Tuning a nanobody against a Sphingomonas DUF6894 protein

The target is a DUF6894 family protein from Sphingomonas, and the sequence used here may be just one domain of it. Its binding site spans one face of a helix and the neighbouring strands and loops, with a hydrophobic patch bordered by polar and charged residues.

Target sequence: MPRYRLHLRNEHIDSPDQEGVDLPDLHAARAMAVAGIRDVLAHEVQKGAIDLRGHVDITDDSGGVLETIQFRNAALVIGDSRPQSD

Starting nanobody (VHH): QVQLQESGGGLVQPGGSLRLSCAASGSVSNIYEMGWYRQAPGKQREQVATINKGGGTSYADSVKGRFTISRDNAKNTVYLQMNSLKPEDTAVYYCNAYRFTLGRFFPNSWGQGTQVTVSS

Folding the sequences together gives this model.
């Protein structure tokens, strides 16, 4: 099984994954990264904040970045929208 | 695991100040957030103040404007400056941390805490 590392990052936060995890493929690594981001978002919501800044970098064991998952893309925001320019 | 050592508690008069320290050692690179919690006799433990790696802070309403959390990244230490102390602040103060590793987000184990007593 390939080994992946899931690093939590933004401009001011760097939480490297120094252990890594063996997963069948990148799809499994992406699912794990999304679940981990949602855990962080839930923790911050308990403190009264929805903070979408940040991302997880999924790397192979040699440090090559395979995919980057943005916090803003790990959960669908519904309800209180501002006009979007996209 | 991360080992956390609290210090700085004591006995003070109302209106006084204390500064608590929490030094982290062990797997400190995985720490996402550190914070202070307190528990008075017969009450549930409550969050007092937290600070994350990016410098973001959160405070309980009962301490806003009186308490300040700060971090020294070089020493892996967080501080709680407690000003204008009230008898209601009397409690055991605990440091804790939330870690992010292996795609998981979870709290560390609790320590013994440090006693803060504000005598009327």
């Amino acid at each position: 099984m390939p080994r992946y590392r899931l690093h939590l990052r933004n401009e001011h936060i760097d939480s490297p994954d120094q252990e890594g995890v063996d997963l069948p493929d990148l799809h499994a690594a992406r699912a794990m990264a999304v679940a981990g981001i949602r855990d962080v978002l839930a923790h911050e919501v308990q403190k009264g904040a929805i903070d979408l800044r940040g991302h997880v970098d999924i790397t192979d064991d040699s440090g090559g970045v395979l995919e980057t998952i943005q916090f803003r893309n790990a959960a669908l925001v519904i309800g209180d929208s501002r006009p979007q320019s996209d | 695991q991360v080992q956390l050592q609290e210090s700085g508690g004591g006995l003070v008069q109302p209106g006084g100040s204390l500064r608590l320290s929490c030094a982290a050692s062990g797997s400190v690179s995985n720490i996402y957030e550190m914070g202070w919690y307190r528990q008075a006799p017969g009450k549930q433990r409550e969050q007092v103040a937290t600070i994350n790696k990016g410098g973001g802070t959160s405070y309980a309403d009962s301490v806003k404007g009186r308490f300040t959390i700060s971090r020294d990244n070089a020493k892996n230490t967080v501080y709680l400056q407690m000003n204008s102390l009230k008898p209601e602040d009397t409690a055991v103060y605990y440091c804790n941390a939330y870690r992010f590793t292996l795609g998981r987000f979870f709290p560390n184990s609790w320590g013994q805490g440090t006693q803060v007593t504000v005598s009327s």

All structures and changes in binding described here come from computation, not experiment. Residues are numbered sequentially along each chain, without an antibody numbering scheme.

In the starting model, the nanobody's CDR3 lies against the helix and the hydrophobic patch. CDR1 reaches both the patch and the helix's polar end, while CDR2 touches that end and a strand. Each candidate makes one or two substitutions in the current lead, meaning the best nanobody up to that point.

The first candidate has leucine in place of Glu33 in CDR1 and is predicted to bind much more weakly. The glutamate rests against the target's His43, hydrogen bonds to it and forms a salt bridge with Lys47, although it also sits near the like-charged Glu44. Leucine can make neither polar interaction, and the model finds no reliable placement for this nanobody. Those interactions probably outweigh any repulsion from Glu44.

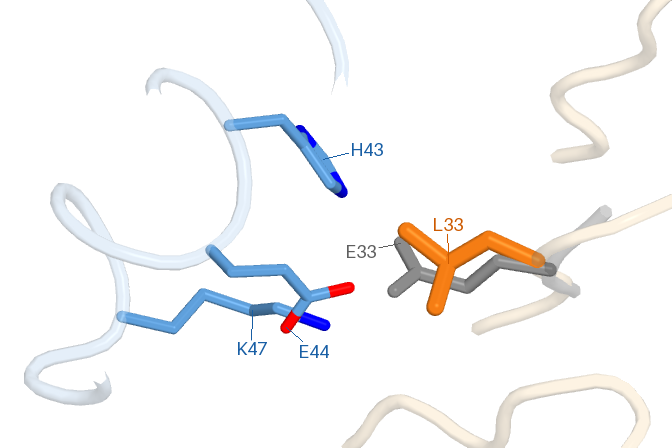
Leucine (new side chain, orange) in place of Glu33 (old side chain, gray), overlaid on the earlier pose with target His43, Glu44 and Lys47 in blue. Here and below, any dashes link polar atoms that lie close in one sampled model; the text goes by what most predictions agree on, which may be fewer bonds.

Histidine in place of Phe100 with glutamine in place of Gly103, both in CDR3, is inferior by the score. Phe100 covers the hydrophobic patch at target Leu8, Gly36 and Val40, while Gly103 grazes target Leu6, Met32 and Gly36. The new binding geometry is uncertain. A more polar ring may suit the patch poorly, or glutamine may crowd the helix.

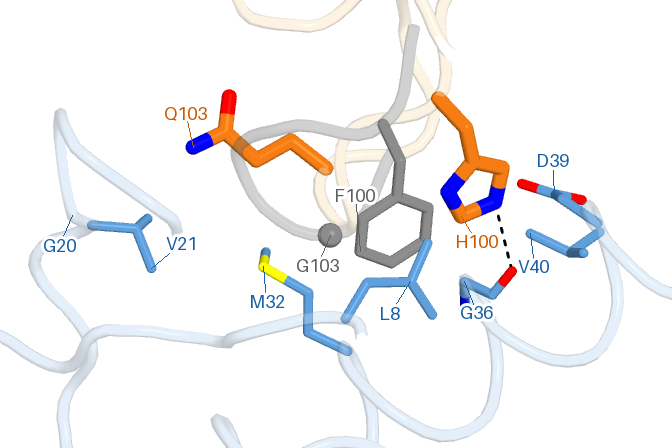
Histidine in place of Phe100 and glutamine in place of Gly103, with target Leu8, Met32, Gly36 and Val40.

With tyrosine in place of Ser58 and lysine in place of Phe100, the nanobody is predicted to bind far more weakly. Ser58 in CDR2 only brushes target Lys47, whereas Phe100 has substantial nonpolar contacts to lose. No dependable complex emerges. Putting a charge on the hydrophobic patch is the likelier problem, though the tyrosine may contribute.

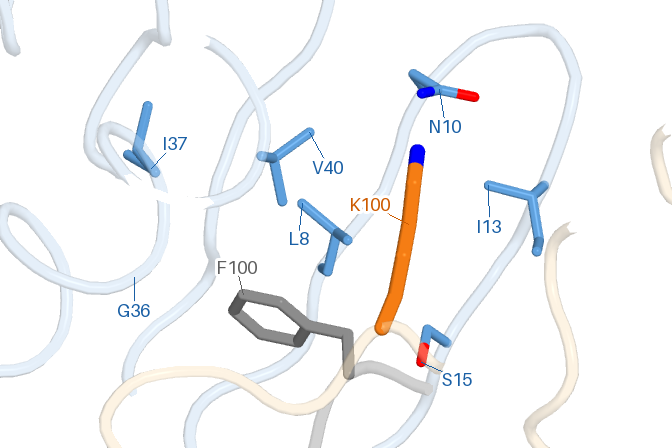
Lysine in place of Phe100, with target Leu8, Ile13, Gly36 and Val40.

Proline in place of Gly54 plus glycine in place of Ser58 is far inferior by the score. Both original CDR2 residues are peripheral, the first near target His12 and Ile13 and the second near Lys47, yet the candidate cannot be placed with confidence. Such light contacts do not explain the loss. Altered backbone flexibility may distort the loop.

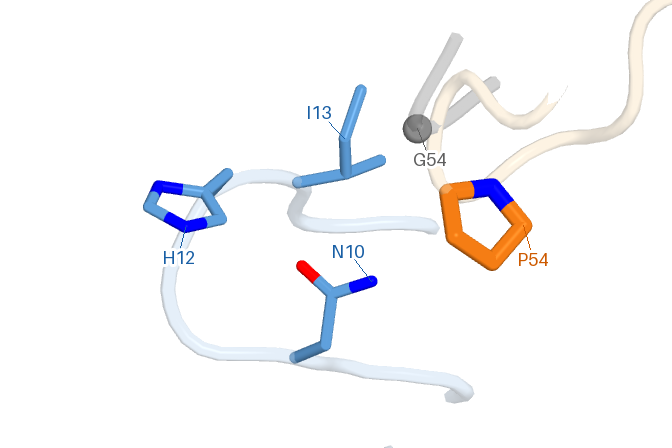
Proline in place of Gly54, with target Asn10, His12 and Ile13.

A candidate with tryptophan in place of Phe100 is predicted to bind much more tightly and becomes the current lead. The indole keeps the contacts with target Leu8, Gly36 and Val40, extends to Ser15 and Val56, and hydrogen bonds to the backbone of Leu6. It probably fills the patch better, and its ring NH supplies a donor that phenylalanine lacks. Elsewhere, the backbone of nanobody Leu102 gains a hydrogen bond to target Asp17, while nanobody Tyr32 loses its contact with target Val40 and its hydrogen bond to Glu44.

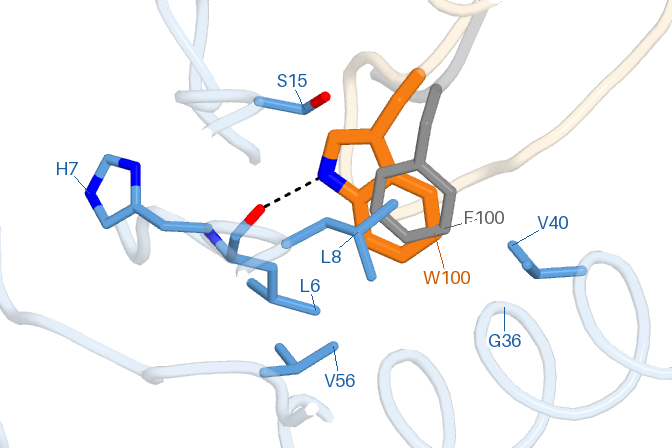
Tryptophan in place of Phe100, with target Leu6, Leu8, Ser15, Gly36, Val40 and Val56.

Tyrosine in place of Glu33 is far inferior by the score to this lead. Tyrosine can hydrogen bond, but it is bulky and cannot replace the salt bridge to target Lys47. As with leucine, no trustworthy pose results, suggesting that this spot needs glutamate's charge, its shape or both.

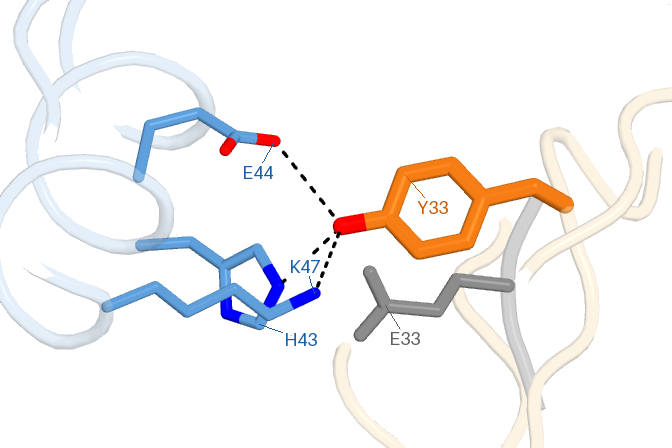
Tyrosine in place of Glu33, with target His43, Glu44 and Lys47.

With lysine in place of Tyr98 in CDR3, the nanobody is predicted to bind much more weakly. Both side chains lie against target His43, but a flexible, charged chain may be a poorer partner for that ring than an aromatic face. Other contacts change too: nanobody Tyr32 trades target Ile13 for contacts on the helix, and framework Gln47 loses its contact with target Lys47.

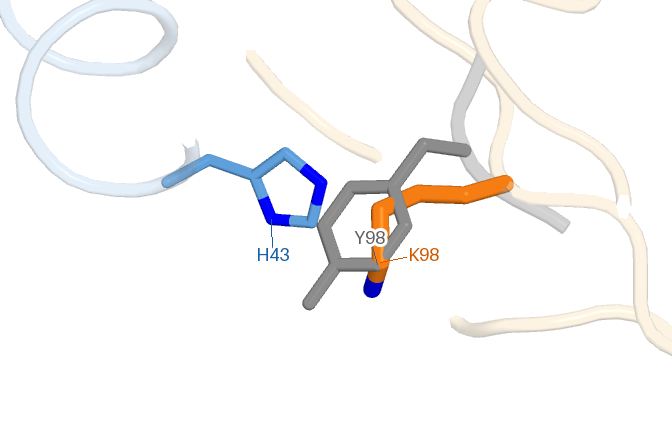
Lysine in place of Tyr98, with target His43.

Tyrosine in place of Phe105, also in CDR3, is inferior by the score. Phenylalanine nestles against Asp39, Val40 and His43 on the target helix. With tyrosine, the nanobody shifts and the ring merely skims target Glu19. The added hydroxyl may be hard to accommodate against the helix.

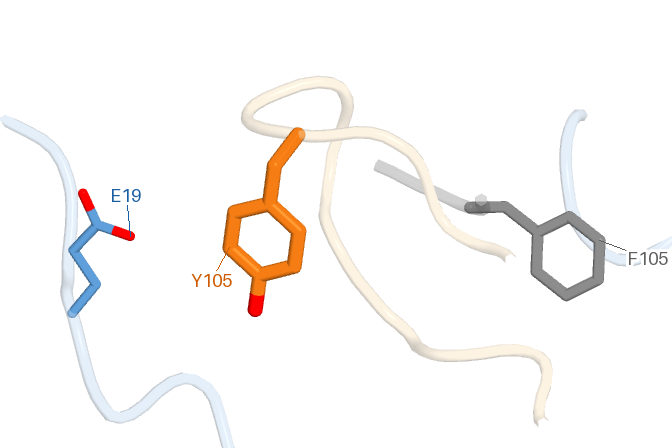
Tyrosine in place of Phe105, with target Glu19 and the earlier nanobody overlaid on the new pose.

The candidate with glutamine in place of Asn52 and isoleucine in place of Tyr98 is predicted to bind far more weakly. Position 52 in CDR2 exchanges packing against target Ile13 for a hydrogen bond to Glu44, and the isoleucine hardly reaches target His43. Losing the ring at 98 is a plausible cause, given the lysine result, but the two effects are not separated.

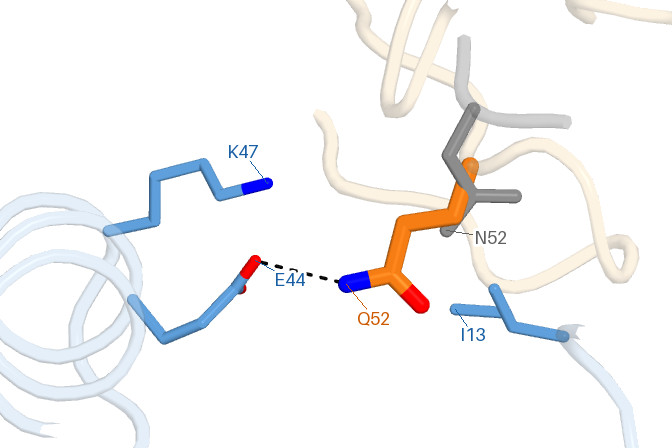
Glutamine in place of Asn52, with target Ile13, Glu44 and Lys47.

Lysine in place of Trp100 is far inferior by the score. The indole's broad packing and its hydrogen bond to target Leu6 give way to a complex with no well-defined geometry. Here lysine is the only substitution, which strengthens the inference that the patch prefers a large ring to a charged chain.

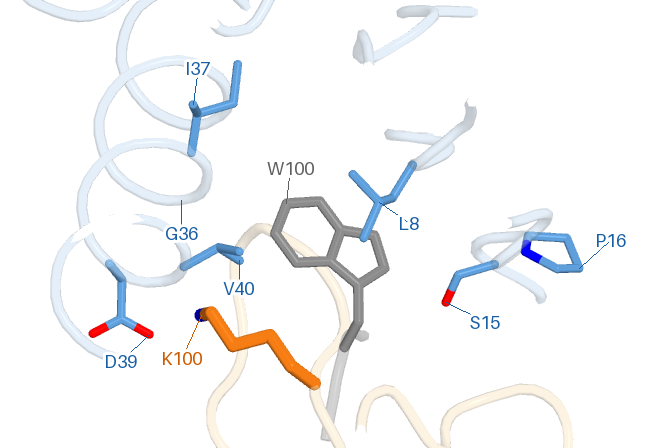
Lysine in place of Trp100, with target Leu8, Ser15, Gly36, Asp39 and Val40.

With isoleucine in place of Lys53 in CDR2, the nanobody is predicted to bind more weakly. Contact with target Ile13 survives, but the hydrogen bond to the Asp14 backbone does not. CDR3 also loses its contact with target Ser15 and a hydrogen bond to Asp17, so the cost may be spread across the interface.

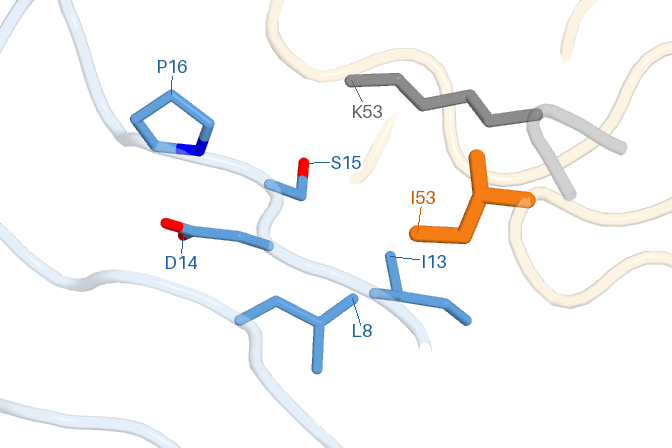
Isoleucine in place of Lys53, with target Ile13, Asp14, Ser15 and Pro16.

Glycine in place of Tyr32 in CDR1 is far inferior by the score. In the current lead this ring covers target Leu8 and Ile13, and without it the model cannot settle on a pose. Glycine probably leaves that nonpolar surface uncovered and may also loosen the loop.

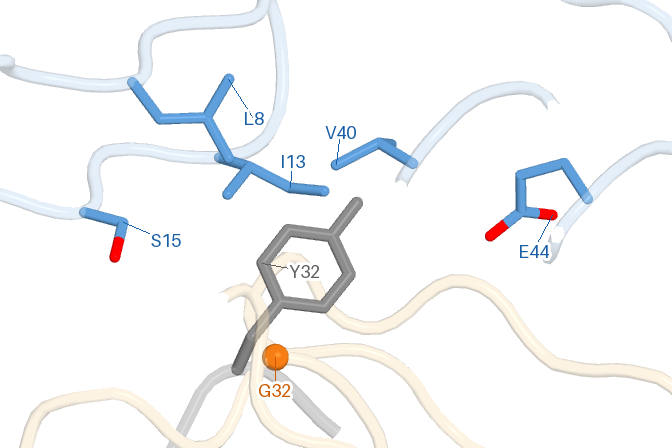
Glycine in place of Tyr32, with target Leu8, Ile13, Val40 and Glu44.

Aspartate in place of Asn52 and tyrosine in place of Lys53 give a candidate that is predicted to bind more weakly. The aspartate makes no lasting contact where asparagine met target Ile13. The tyrosine does touch Ile13 but lacks lysine's bond to the Asp14 backbone. CDR3 again loses contacts with target Ser15 and Asp17, and here with Glu19 too.

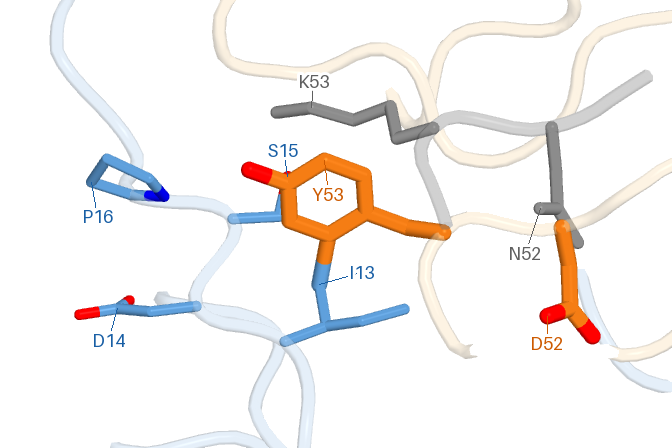
Aspartate in place of Asn52 and tyrosine in place of Lys53, with target Ile13, Asp14, Ser15 and Pro16.

Serine in place of Asn30 with tryptophan in place of Tyr98 is superior by the score, and both substitutions enter the current lead. Position 30 in CDR1 gives up only a faint contact with target Gln18, while the tryptophan takes over the packing against target His43. A broader aromatic face there would fit the poor results with lysine and isoleucine, although the serine may also contribute.

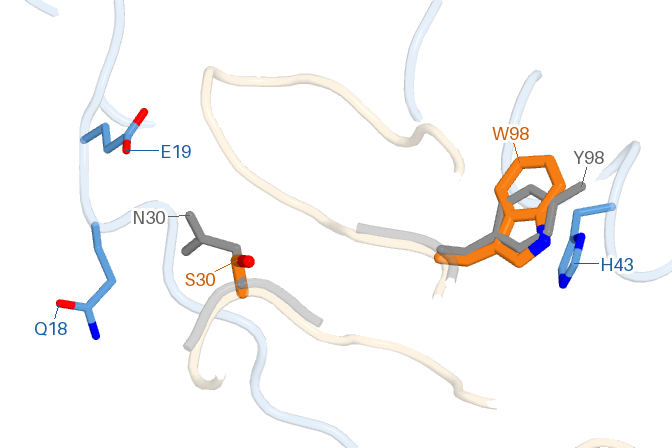
Serine in place of Asn30 and tryptophan in place of Tyr98, with target Gln18, Glu19 and His43.

With aspartate in place of Glu33 and leucine in place of Thr101, the nanobody is predicted to bind much more weakly. Aspartate preserves the interactions with target His43 and Lys47, and the leucine in CDR3 packs against target Glu19, which threonine only grazes. Nanobody Gly103 loses a backbone hydrogen bond to target Asp17, but the contacts do not readily explain so large a drop.

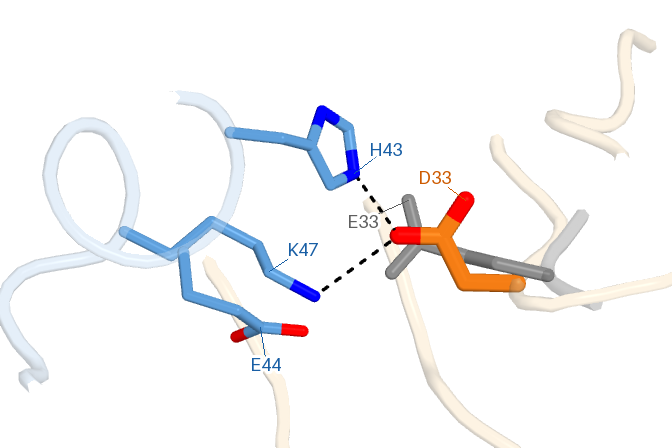
Aspartate in place of Glu33, with target His43, Glu44 and Lys47.

Aspartate in place of Ser29 plus serine in place of Leu102 is about level by the score, so the current lead stays. Position 29 exchanges a light touch on target Gln18 for packing against Pro16. The new serine keeps the backbone bond to target Asp17 and trades packing against Glu19 for a hydrogen bond to the Gly20 backbone. Gains and losses seem to cancel, suggesting that position 102 can do without leucine's bulk.

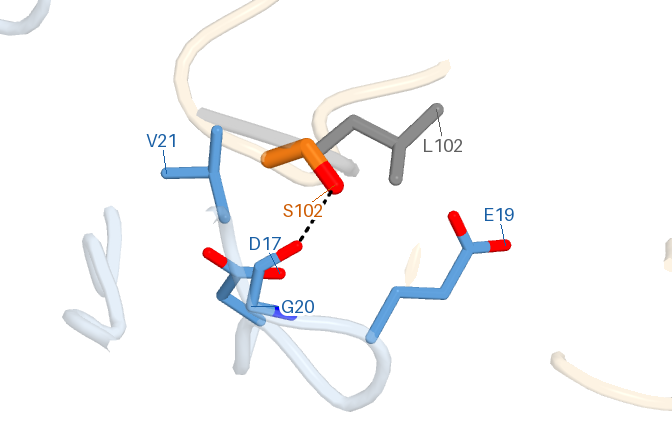
Serine in place of Leu102, with target Asp17, Glu19, Gly20 and Val21.

A candidate with serine in place of Lys53 and glycine in place of Leu102 is predicted to bind more tightly and becomes the current lead. The serine only skims target His12 through Ser15, giving up the bond to Asp14. The glycine retains the backbone bond to target Asp17, and nanobody Thr101 takes over the packing against target Glu19. These contacts do not account for the gain. Smaller side chains may let the loops settle more comfortably, but neither substitution can be credited alone.

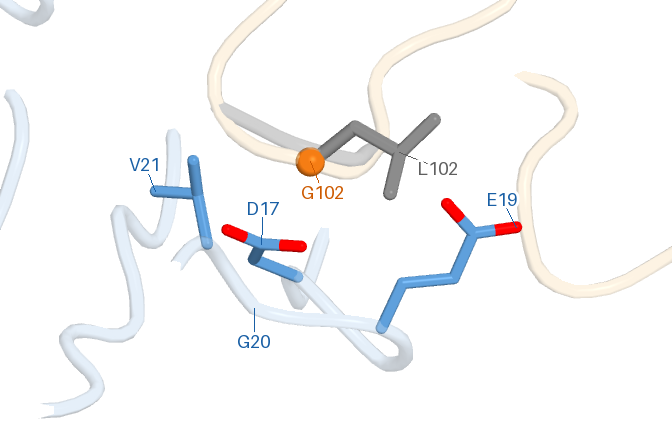
Glycine in place of Leu102, with target Asp17, Glu19, Gly20 and Val21.

Lysine in place of Phe105 is far inferior by the score. The packing against target Asp39, Val40 and His43 disappears, and lysine finds no stable partner, even with an acidic residue on that helix. Nanobody Gly103 also loses its bond to target Asp17. Together with the tyrosine result, this suggests a preference for a nonpolar ring.

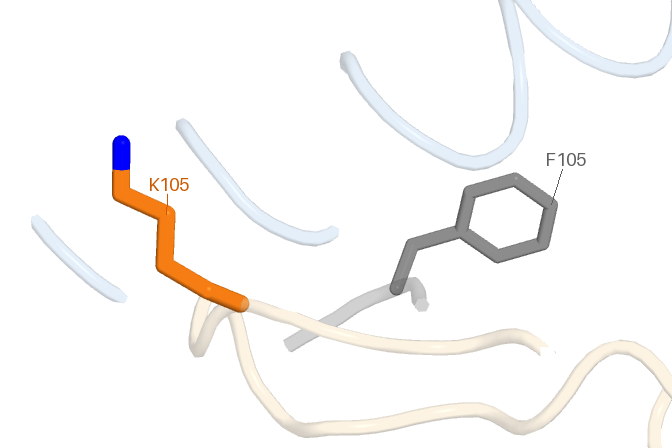
Lysine in place of Phe105, with the earlier nanobody overlaid on the new pose and no target residue near enough to draw.

With aspartate in place of both Glu33 and Ser53, the nanobody is predicted to bind far more weakly. The pose changes: position 33 leaves target His43 and Lys47 for Ile13 and Ser15, and position 53 ends up brushing target Gln18. Nanobody Tyr32 loses its hold on target Leu8, Ile13 and Glu44. A shorter reach at 33, or added negative charge near target Asp14, could drive the rearrangement.

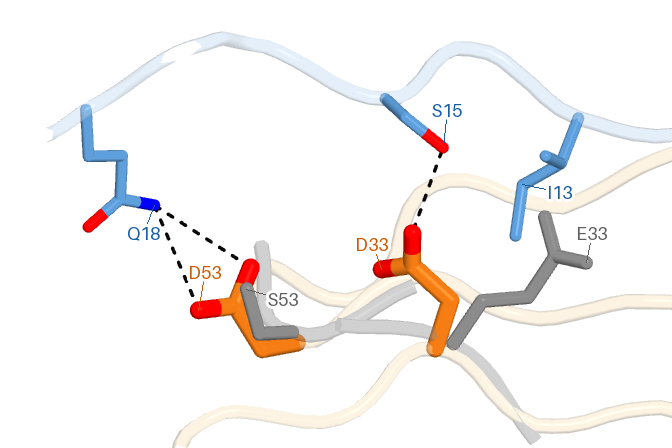
Aspartate in place of Glu33 and Ser53, with target Ile13, Ser15 and Gln18 and the earlier nanobody overlaid on the new pose.

The best design overall carries Ser30, Ser53, Trp98, Trp100 and Gly102. It is predicted to bind much more tightly than the starting nanobody, and its interface is modelled with confidence.

Final sequence: QVQLQESGGGLVQPGGSLRLSCAASGSVSSIYEMGWYRQAPGKQREQVATINSGGGTSYADSVKGRFTISRDNAKNTVYLQMNSLKPEDTAVYYCNAWRWTGGRFFPNSWGQGTQVTVSS

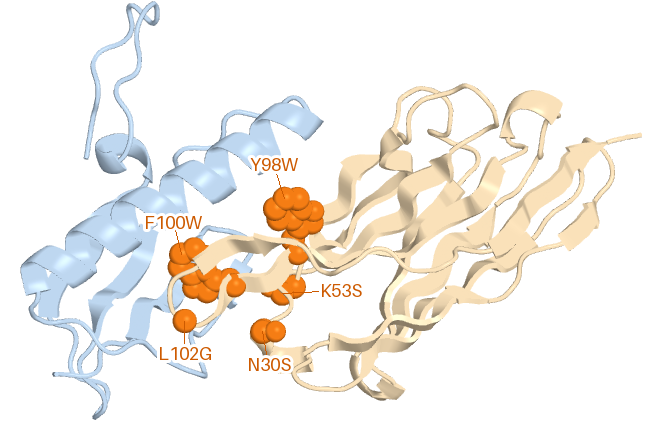
The final complex, with the target pale blue, the nanobody pale orange and the side chains that differ from the start as orange spheres.

Against this target, the predictions favor an aromatic core. The clearest gain is tryptophan at nanobody position 100, covering the patch around target Leu8, Gly36 and Val40 while bonding to the Leu6 backbone. Around it they favor tyrosine at 32 over target Leu8 and Ile13, phenylalanine at 105 against the helix, and an aromatic ring at 98 against target His43.

At the polar edges, they favor glutamate at 33 for target His43 and Lys47, asparagine at 52 beside target Ile13, and a backbone at 102 and 103 that can hydrogen bond to target Asp17. Small residues at 53 and 102 do well as a pair. The substitutions to avoid, by these predictions, are lysine at 98, 100 or 105, tyrosine at 105, glycine at 32 and bulky hydrophobic residues at 53. Glu33 is best left alone, since even aspartate, tried only alongside other substitutions, appears solely in candidates predicted to bind much more weakly.